A phenylalanine on one helix of the serine/threonine-protein kinase RsbW from Azospirillaceae offers its flat, greasy ring to a binder. Nearby lie an isoleucine and two leucines, bordered by glutamates, a histidine and an arginine. The binder here is a helical miniprotein of 63 residues. All structures and outcomes below are computed, not measured, and real binding may differ.

Target sequence: MAEIVLVLDSRLQEIAPLADRVDEFCGSYDLPPQFAFQFNICLEEVLTNIIQHGLGGRAGRAITVRVALEGPLVTAEVVDDAPAFDPLAFEEPDIDAELDEREIGGLGVHLLRGMMDEVSYARISGHNRLRFSKRLPD

Starting binder: MKKKLSRRELLDAILYEMRDIDDLEEGRKLMEKIKSATTEELQEIYEEFEDEDAESVFKRLLQ

The binder's first helix lays Leu11 and Leu15 against the target's His110, while its Asp12 pairs with target His110 and Arg113. In the following loop, Ile21 rests on target Phe37. The second helix brings Leu24 and Met31 to the hydrophobic patch, and Arg28 and Lys35 to target Glu44 and Glu45.

Each design is compared with the reference, the best design so far. Swaps are always in the binder.

## Positions 6, 18, 21 and 28

Swapping serine 6 to methionine, methionine 18 to glutamate, isoleucine 21 to glutamate and arginine 28 to phenylalanine is computed to be strongly unfavorable. No reliable binding arrangement emerges. Two acids replace greasy side chains near target Phe37, and the salt bridge to target Glu44 becomes impossible. Either change could be costly.

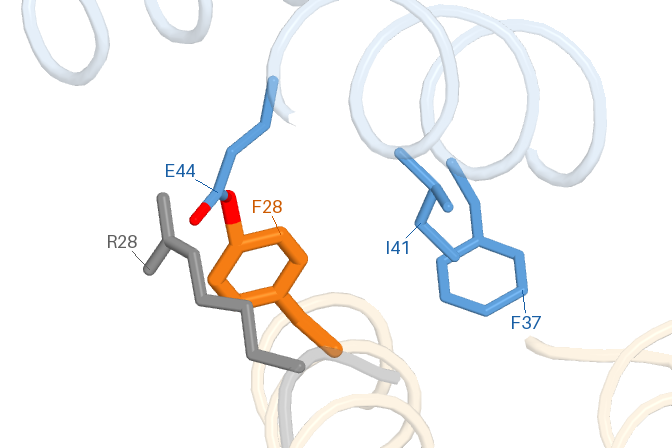
Arginine 28 to phenylalanine near target Phe37, Ile41 and Glu44, with the old side chain gray, the new one orange and target residues blue. Here and below, any dashes link polar atoms that lie close in one sampled model; a bond that most other predictions lack is treated as absent in the text.

## Serine at 22

Aspartate 22 to serine leaves predicted affinity about level. Both small, polar side chains only graze target Pro33 and Phe37, with serine also brushing Gln34. The starting design remains the reference.

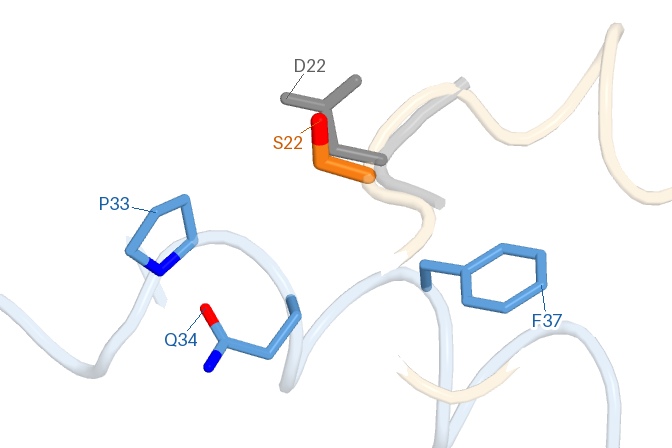
Aspartate 22 to serine beside target Pro33, Gln34 and Phe37.

## Methionine at 21

With isoleucine 21 changed to methionine, predicted affinity is higher. Both residues lie against target Phe37, but the longer, unbranched methionine may settle over the ring more easily. Binder Leu15 also picks up a contact with target Leu107. Met21 joins the reference.

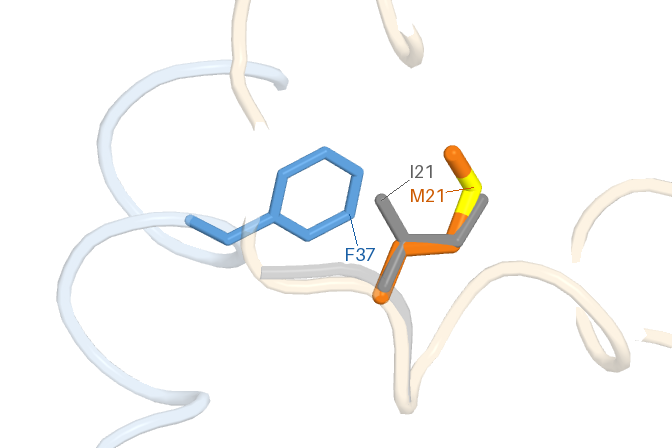
Isoleucine 21 to methionine next to target Phe37.

## Positions 12, 21, 24 and 35

A design combining aspartate 12 to isoleucine, methionine 21 to isoleucine, leucine 24 to aspartate and lysine 35 to arginine underperforms badly in silico. The binder docks differently. Ile12 gives up the hydrogen bond to target His110 and lies against Ile104, Leu107 and Leu111. Positions 21 and 24 lose their hold, and Arg35 ends up at target Phe37 instead of Glu45.

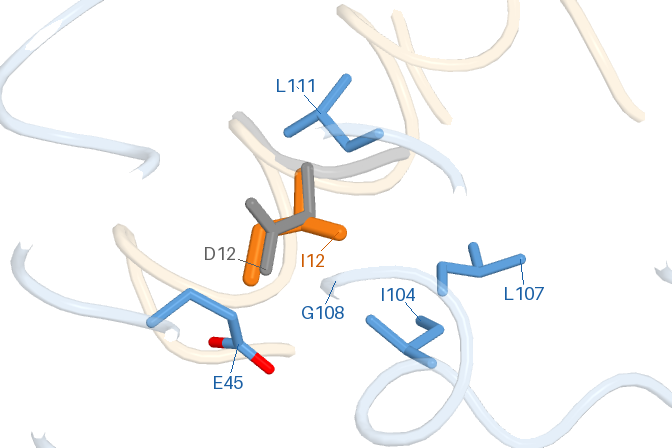
Aspartate 12 to isoleucine near target Ile104, Leu107 and Leu111, with the old binder overlaid on the new pose.

## Threonine at 56

The calculation is indifferent to serine 56 to threonine. Neither residue, out on the binder's fourth helix, keeps any contact with the target. Binder Arg7 newly meets target Arg102, to no evident effect, and the reference stands.

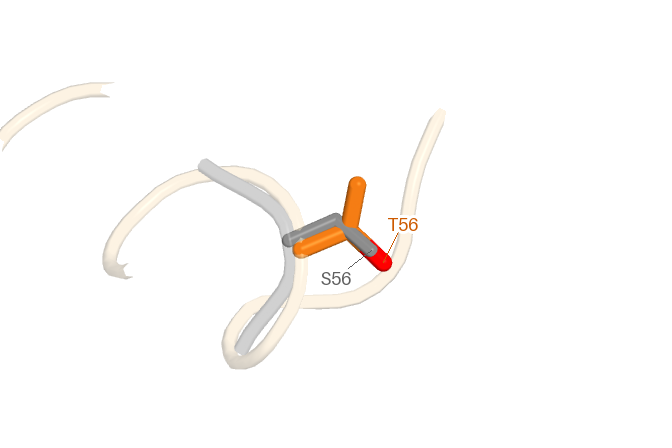
Serine 56 to threonine, with no target residue close enough to draw.

## Position 22 revisited

Aspartate 22 to serine, now alongside Met21, is again computed to be neutral. Serine only skims target Phe37, suggesting that the negative charge here contributes little. The swap is not kept.

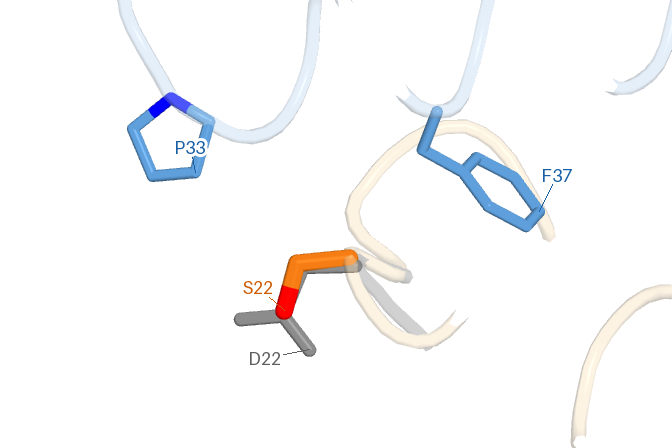
Aspartate 22 to serine near target Pro33 and Phe37.

## Positions 9, 11, 20 and 31

Predicted affinity is much lower with glutamate 9 to phenylalanine, leucine 11 to glutamine, aspartate 20 to tryptophan and methionine 31 to phenylalanine. Phe9 finds no partner, while Trp20 leans on target Gln34. The polar Gln11 loses target His110, and Phe31 trades target Ile41 for the charged Glu45. These last two changes plausibly disturb the hydrophobic center of the interface.

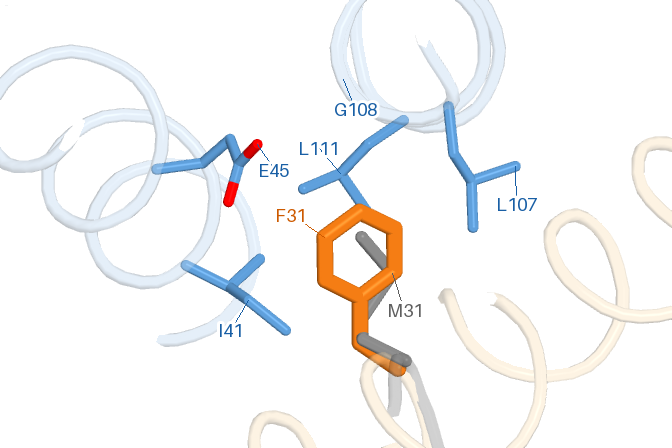
Methionine 31 to phenylalanine among target Ile41, Glu45, Leu107 and Leu111.

## Lysine at 20

Aspartate 20 to lysine makes no real difference in silico. Either side chain just brushes target Gln34, which probably explains why reversing the charge matters so little. Asp20 stays.

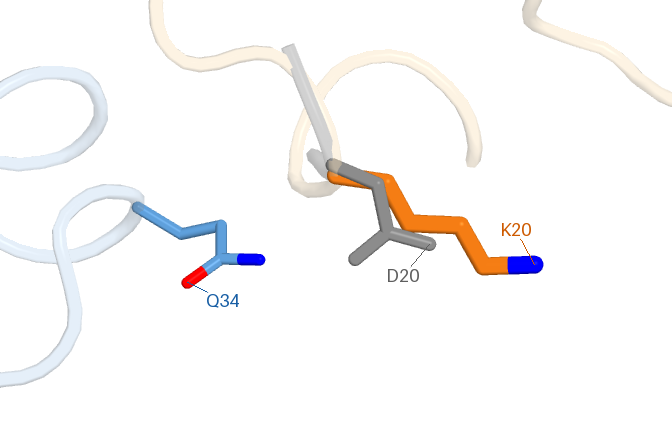
Aspartate 20 to lysine beside target Gln34.

## Positions 15, 27, 28 and 38

Together, leucine 15 to tryptophan, glycine 27 to tryptophan, arginine 28 to lysine and threonine 38 to arginine are heavily disfavored by the calculation. The binder cannot be placed with confidence. Leu15 already touched target Leu107, His110 and Leu111, and Gly27 sat close to Phe37 and Ile41, so two large rings may simply not fit.

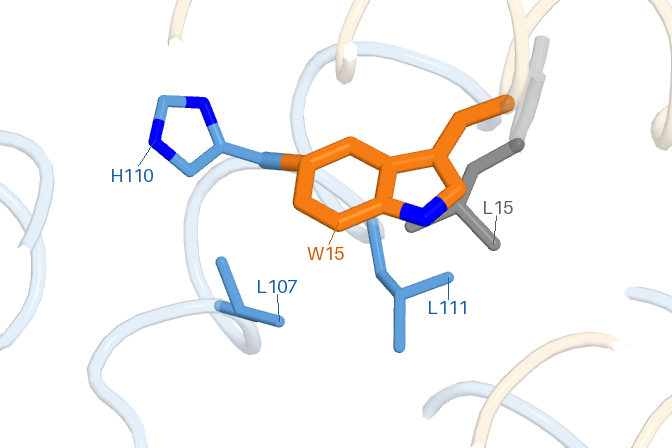
Leucine 15 to tryptophan by target Leu107, His110 and Leu111.

## Valine at 15

Leucine 15 to valine outperforms the reference in silico. Valine keeps target His110 and Leu111 but no longer reaches Leu107, so the contacts alone do not explain the gain. Perhaps a shorter side chain lets the helices sit together more comfortably. Val15 is carried forward.

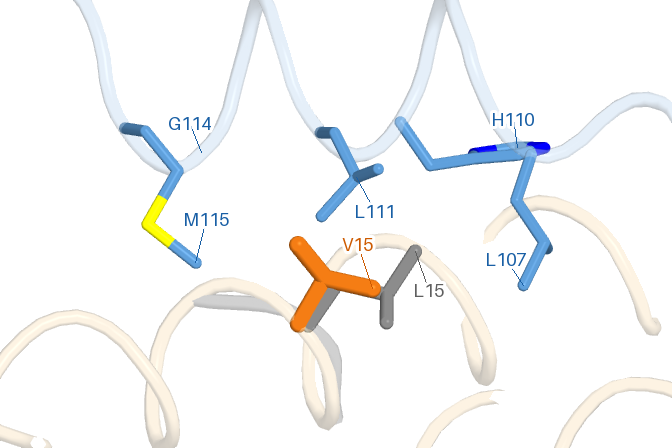
Leucine 15 to valine facing target Leu107, His110, Leu111 and Met115.

## Positions 7, 11, 22 and 31

The calculation strongly disfavors the combination of arginine 7 to lysine, leucine 11 to tyrosine, aspartate 22 to valine and methionine 31 to glutamine. In a new binding arrangement, Lys7 and Tyr11 meet target Ile104, and Val22 meets Pro33 and Gln34. Gln31 keeps target Ile41 and hydrogen-bonds to Glu44. Neither position 11 nor 31 still touches target Leu107, a likely part of the cost.

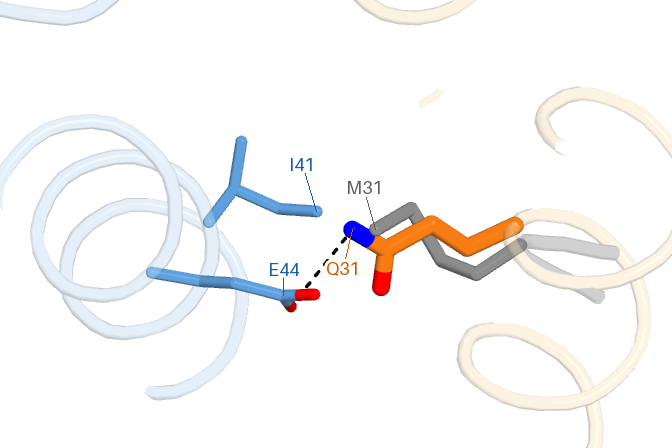
Methionine 31 to glutamine near target Ile41 and Glu44, with the old binder overlaid on the new pose.

## Positions 15, 21, 24 and 28

Valine 15 to tyrosine, methionine 21 to isoleucine, leucine 24 to glutamate and arginine 28 to tyrosine give a far lower predicted affinity. The binder again sits differently. Tyr15 leaves target His110, Glu24 moves from target Asn40 and Ile41 to Pro33, and Tyr28 abandons target Glu44 for hydrogen bonds to the target's Asp23 and Asn40. The new bonds apparently cannot replace the original fit.

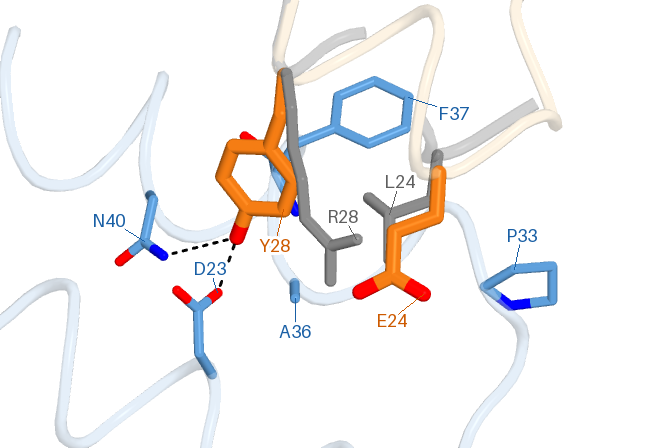
Arginine 28 to tyrosine and leucine 24 to glutamate near target Asp23, Pro33, Phe37 and Asn40, with the old binder overlaid on the new pose.

## Positions 8, 22, 31 and 35

The set of arginine 8 to serine, aspartate 22 to leucine, methionine 31 to valine and lysine 35 to arginine is computed to be favorable. Ser8 gives up close contact with target His110 but removes a positive charge beside target Arg113. Leu22 settles against target Pro33 and Gln34. Val31 retains target Ile41, Leu107 and Leu111, and Arg35 preserves the salt bridge to Glu45.

Less repulsion and extra packing are both plausible reasons, though no single swap can be credited. All four enter the reference.

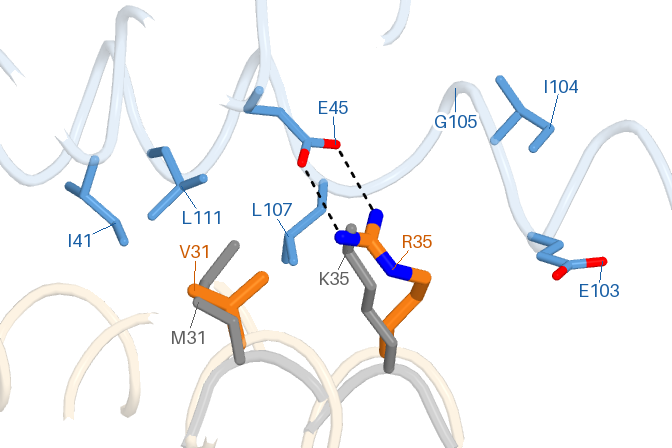
Methionine 31 to valine and lysine 35 to arginine near target Ile41, Glu45, Leu107 and Leu111.

## Positions 8, 12, 19 and 28

With serine 8 to tyrosine, aspartate 12 to serine, arginine 19 to alanine and arginine 28 to phenylalanine, the design underperforms in silico. Tyr8 gains target Glu92 and His110, and Ala19 keeps the hydrogen bond to target Gln38, which runs through the backbone. Ser12 still bonds to target His110. However, the salt bridges from positions 12 and 28 are gone, and binder Leu11 loses target Leu107. These losses may outweigh the new packing.

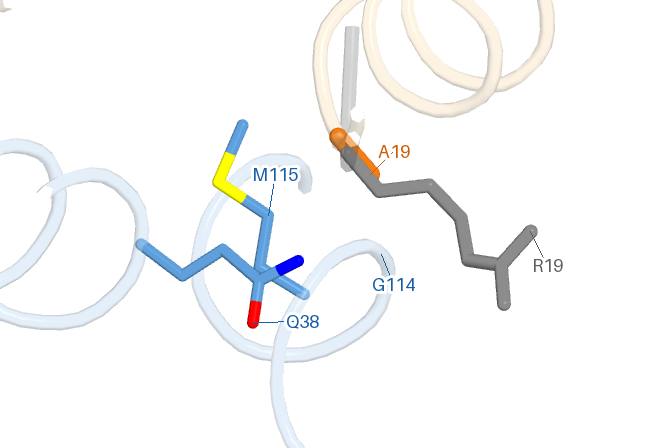
Arginine 19 to alanine near target Gln38, Gly114 and Met115.

## Leucine at 34

Predicted affinity hardly moves with isoleucine 34 to leucine. The contact with target Leu107 lapses, perhaps harmlessly because binder Leu11, Val31 and Arg35 also cover that residue. Ile34 remains.

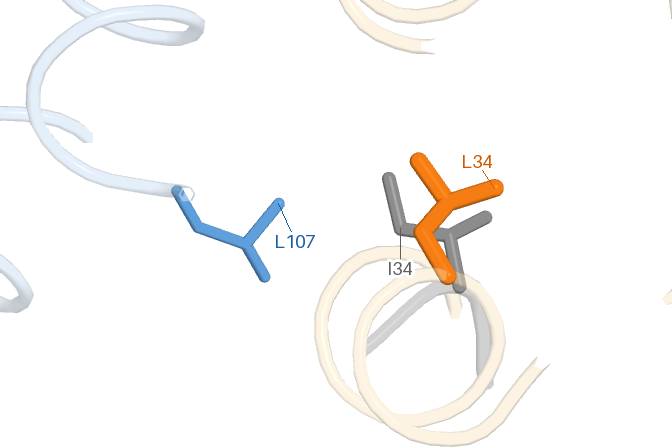
Isoleucine 34 to leucine beside target Leu107.

## Isoleucine at 12

On its own, aspartate 12 to isoleucine is computed to be highly unfavorable. Isoleucine can form neither the hydrogen bond to target His110 nor the salt bridge to Arg113. The binder adopts another pose, with Ile12 against target Leu107. The aspartate's polar contacts, which need a specific geometry, likely help hold the first helix in place.

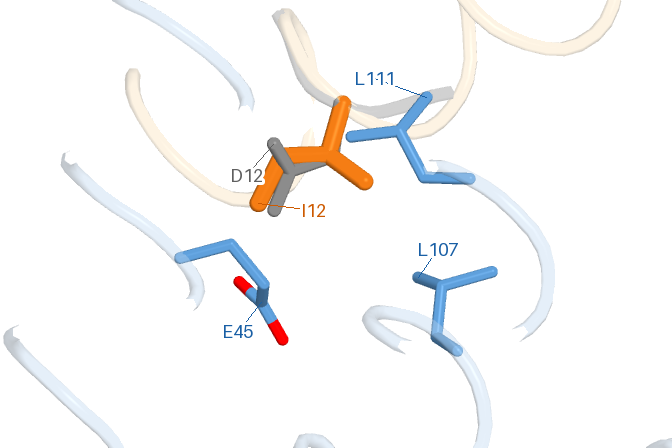
Aspartate 12 to isoleucine near target Glu45, Leu107 and Leu111, with the old binder overlaid on the new pose.

## Isoleucine at 23

Changing the binder's aspartate 23 to isoleucine sends predicted affinity sharply lower. Aspartate only grazed target Phe37, whereas isoleucine presses against Gln34, Phe37 and Gln38. The binder shifts: Met21 loses target Phe37, Leu22 exchanges target Pro33 for Met115, and Arg19 loses its backbone bond to target Gln38. The new greasy side chain seems to displace better contacts.

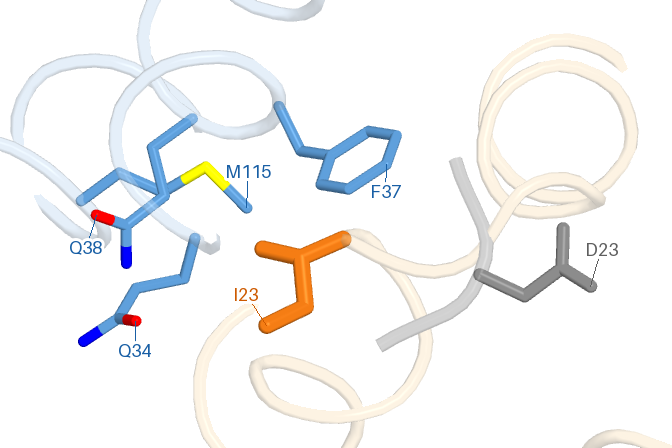
Aspartate 23 to isoleucine by target Gln34, Phe37 and Gln38, with the old binder overlaid on the new pose.

## Positions 8, 11, 20 and 28

Serine 8 to glycine, leucine 11 to isoleucine, aspartate 20 to serine and arginine 28 to glutamine underperform by a wide margin in silico. Ile11 keeps leucine's partners, but Gln28 reduces the salt bridge with target Glu44 to a hydrogen bond. Binder Asp12 also loses its bridge to target Arg113, and Val15 loses His110. Glycine, a poor helix former, may help loosen the first helix.

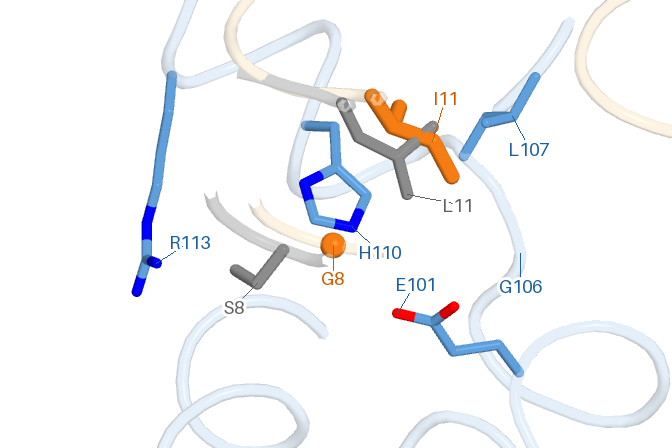
Leucine 11 to isoleucine and serine 8 to glycine near target Leu107, His110 and Arg113.

## Methionine at 35

Arginine 35 to methionine is computed to be roughly neutral. The salt bridge to target Glu45 disappears while the contact with Leu107 survives, suggesting that this charge pair is dispensable. The reference keeps arginine.

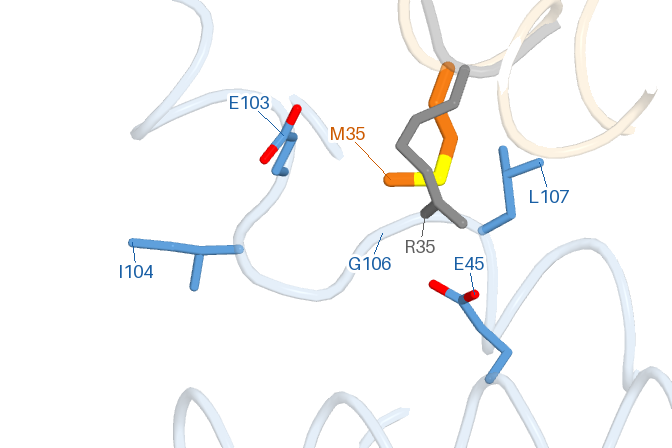
Arginine 35 to methionine near target Glu45 and Leu107.

## What this target wants

The best design carries Ser8, Val15, Met21, Leu22, Val31 and Arg35. It has a confidently modelled interface and far outperforms the start in silico.

Final binder: MKKKLSRSELLDAIVYEMRDMLDLEEGRKLVEKIRSATTEELQEIYEEFEDEDAESVFKRLLQ

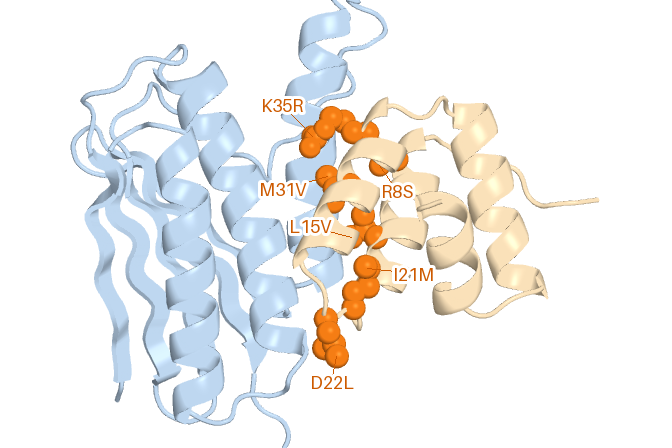
The final complex, with the target pale blue, the binder pale orange and side chains that differ from the start as orange spheres.

The predictions favor modest aliphatic side chains over the target's Ile41, Leu107 and Leu111: leucine at binder positions 11 and 24, and valine at 15 and 31. Methionine at 21 suits target Phe37, with Leu22 covering Pro33 and Gln34. Of these choices, only Val15 and Met21 were tested alone.

At the polar edge, the predictions favor aspartate at 12, facing target His110 and Arg113, and a small neutral residue at 8 is compatible with that pairing. Arg28 opposite target Glu44 looks worth keeping, although it was only ever replaced alongside other swaps. Position 19 hydrogen-bonds through its backbone, and positions 20, 34, 35 and 56 tolerate the single swaps tried.

The clearest things to avoid are isoleucine at 12 or 23. Designs with aromatic or polar residues at 11, 15, 24 or 31 also fare poorly in the calculation, always as part of larger sets. The favored binder covers the greasy patch compactly and leaves room for its polar contacts to line up.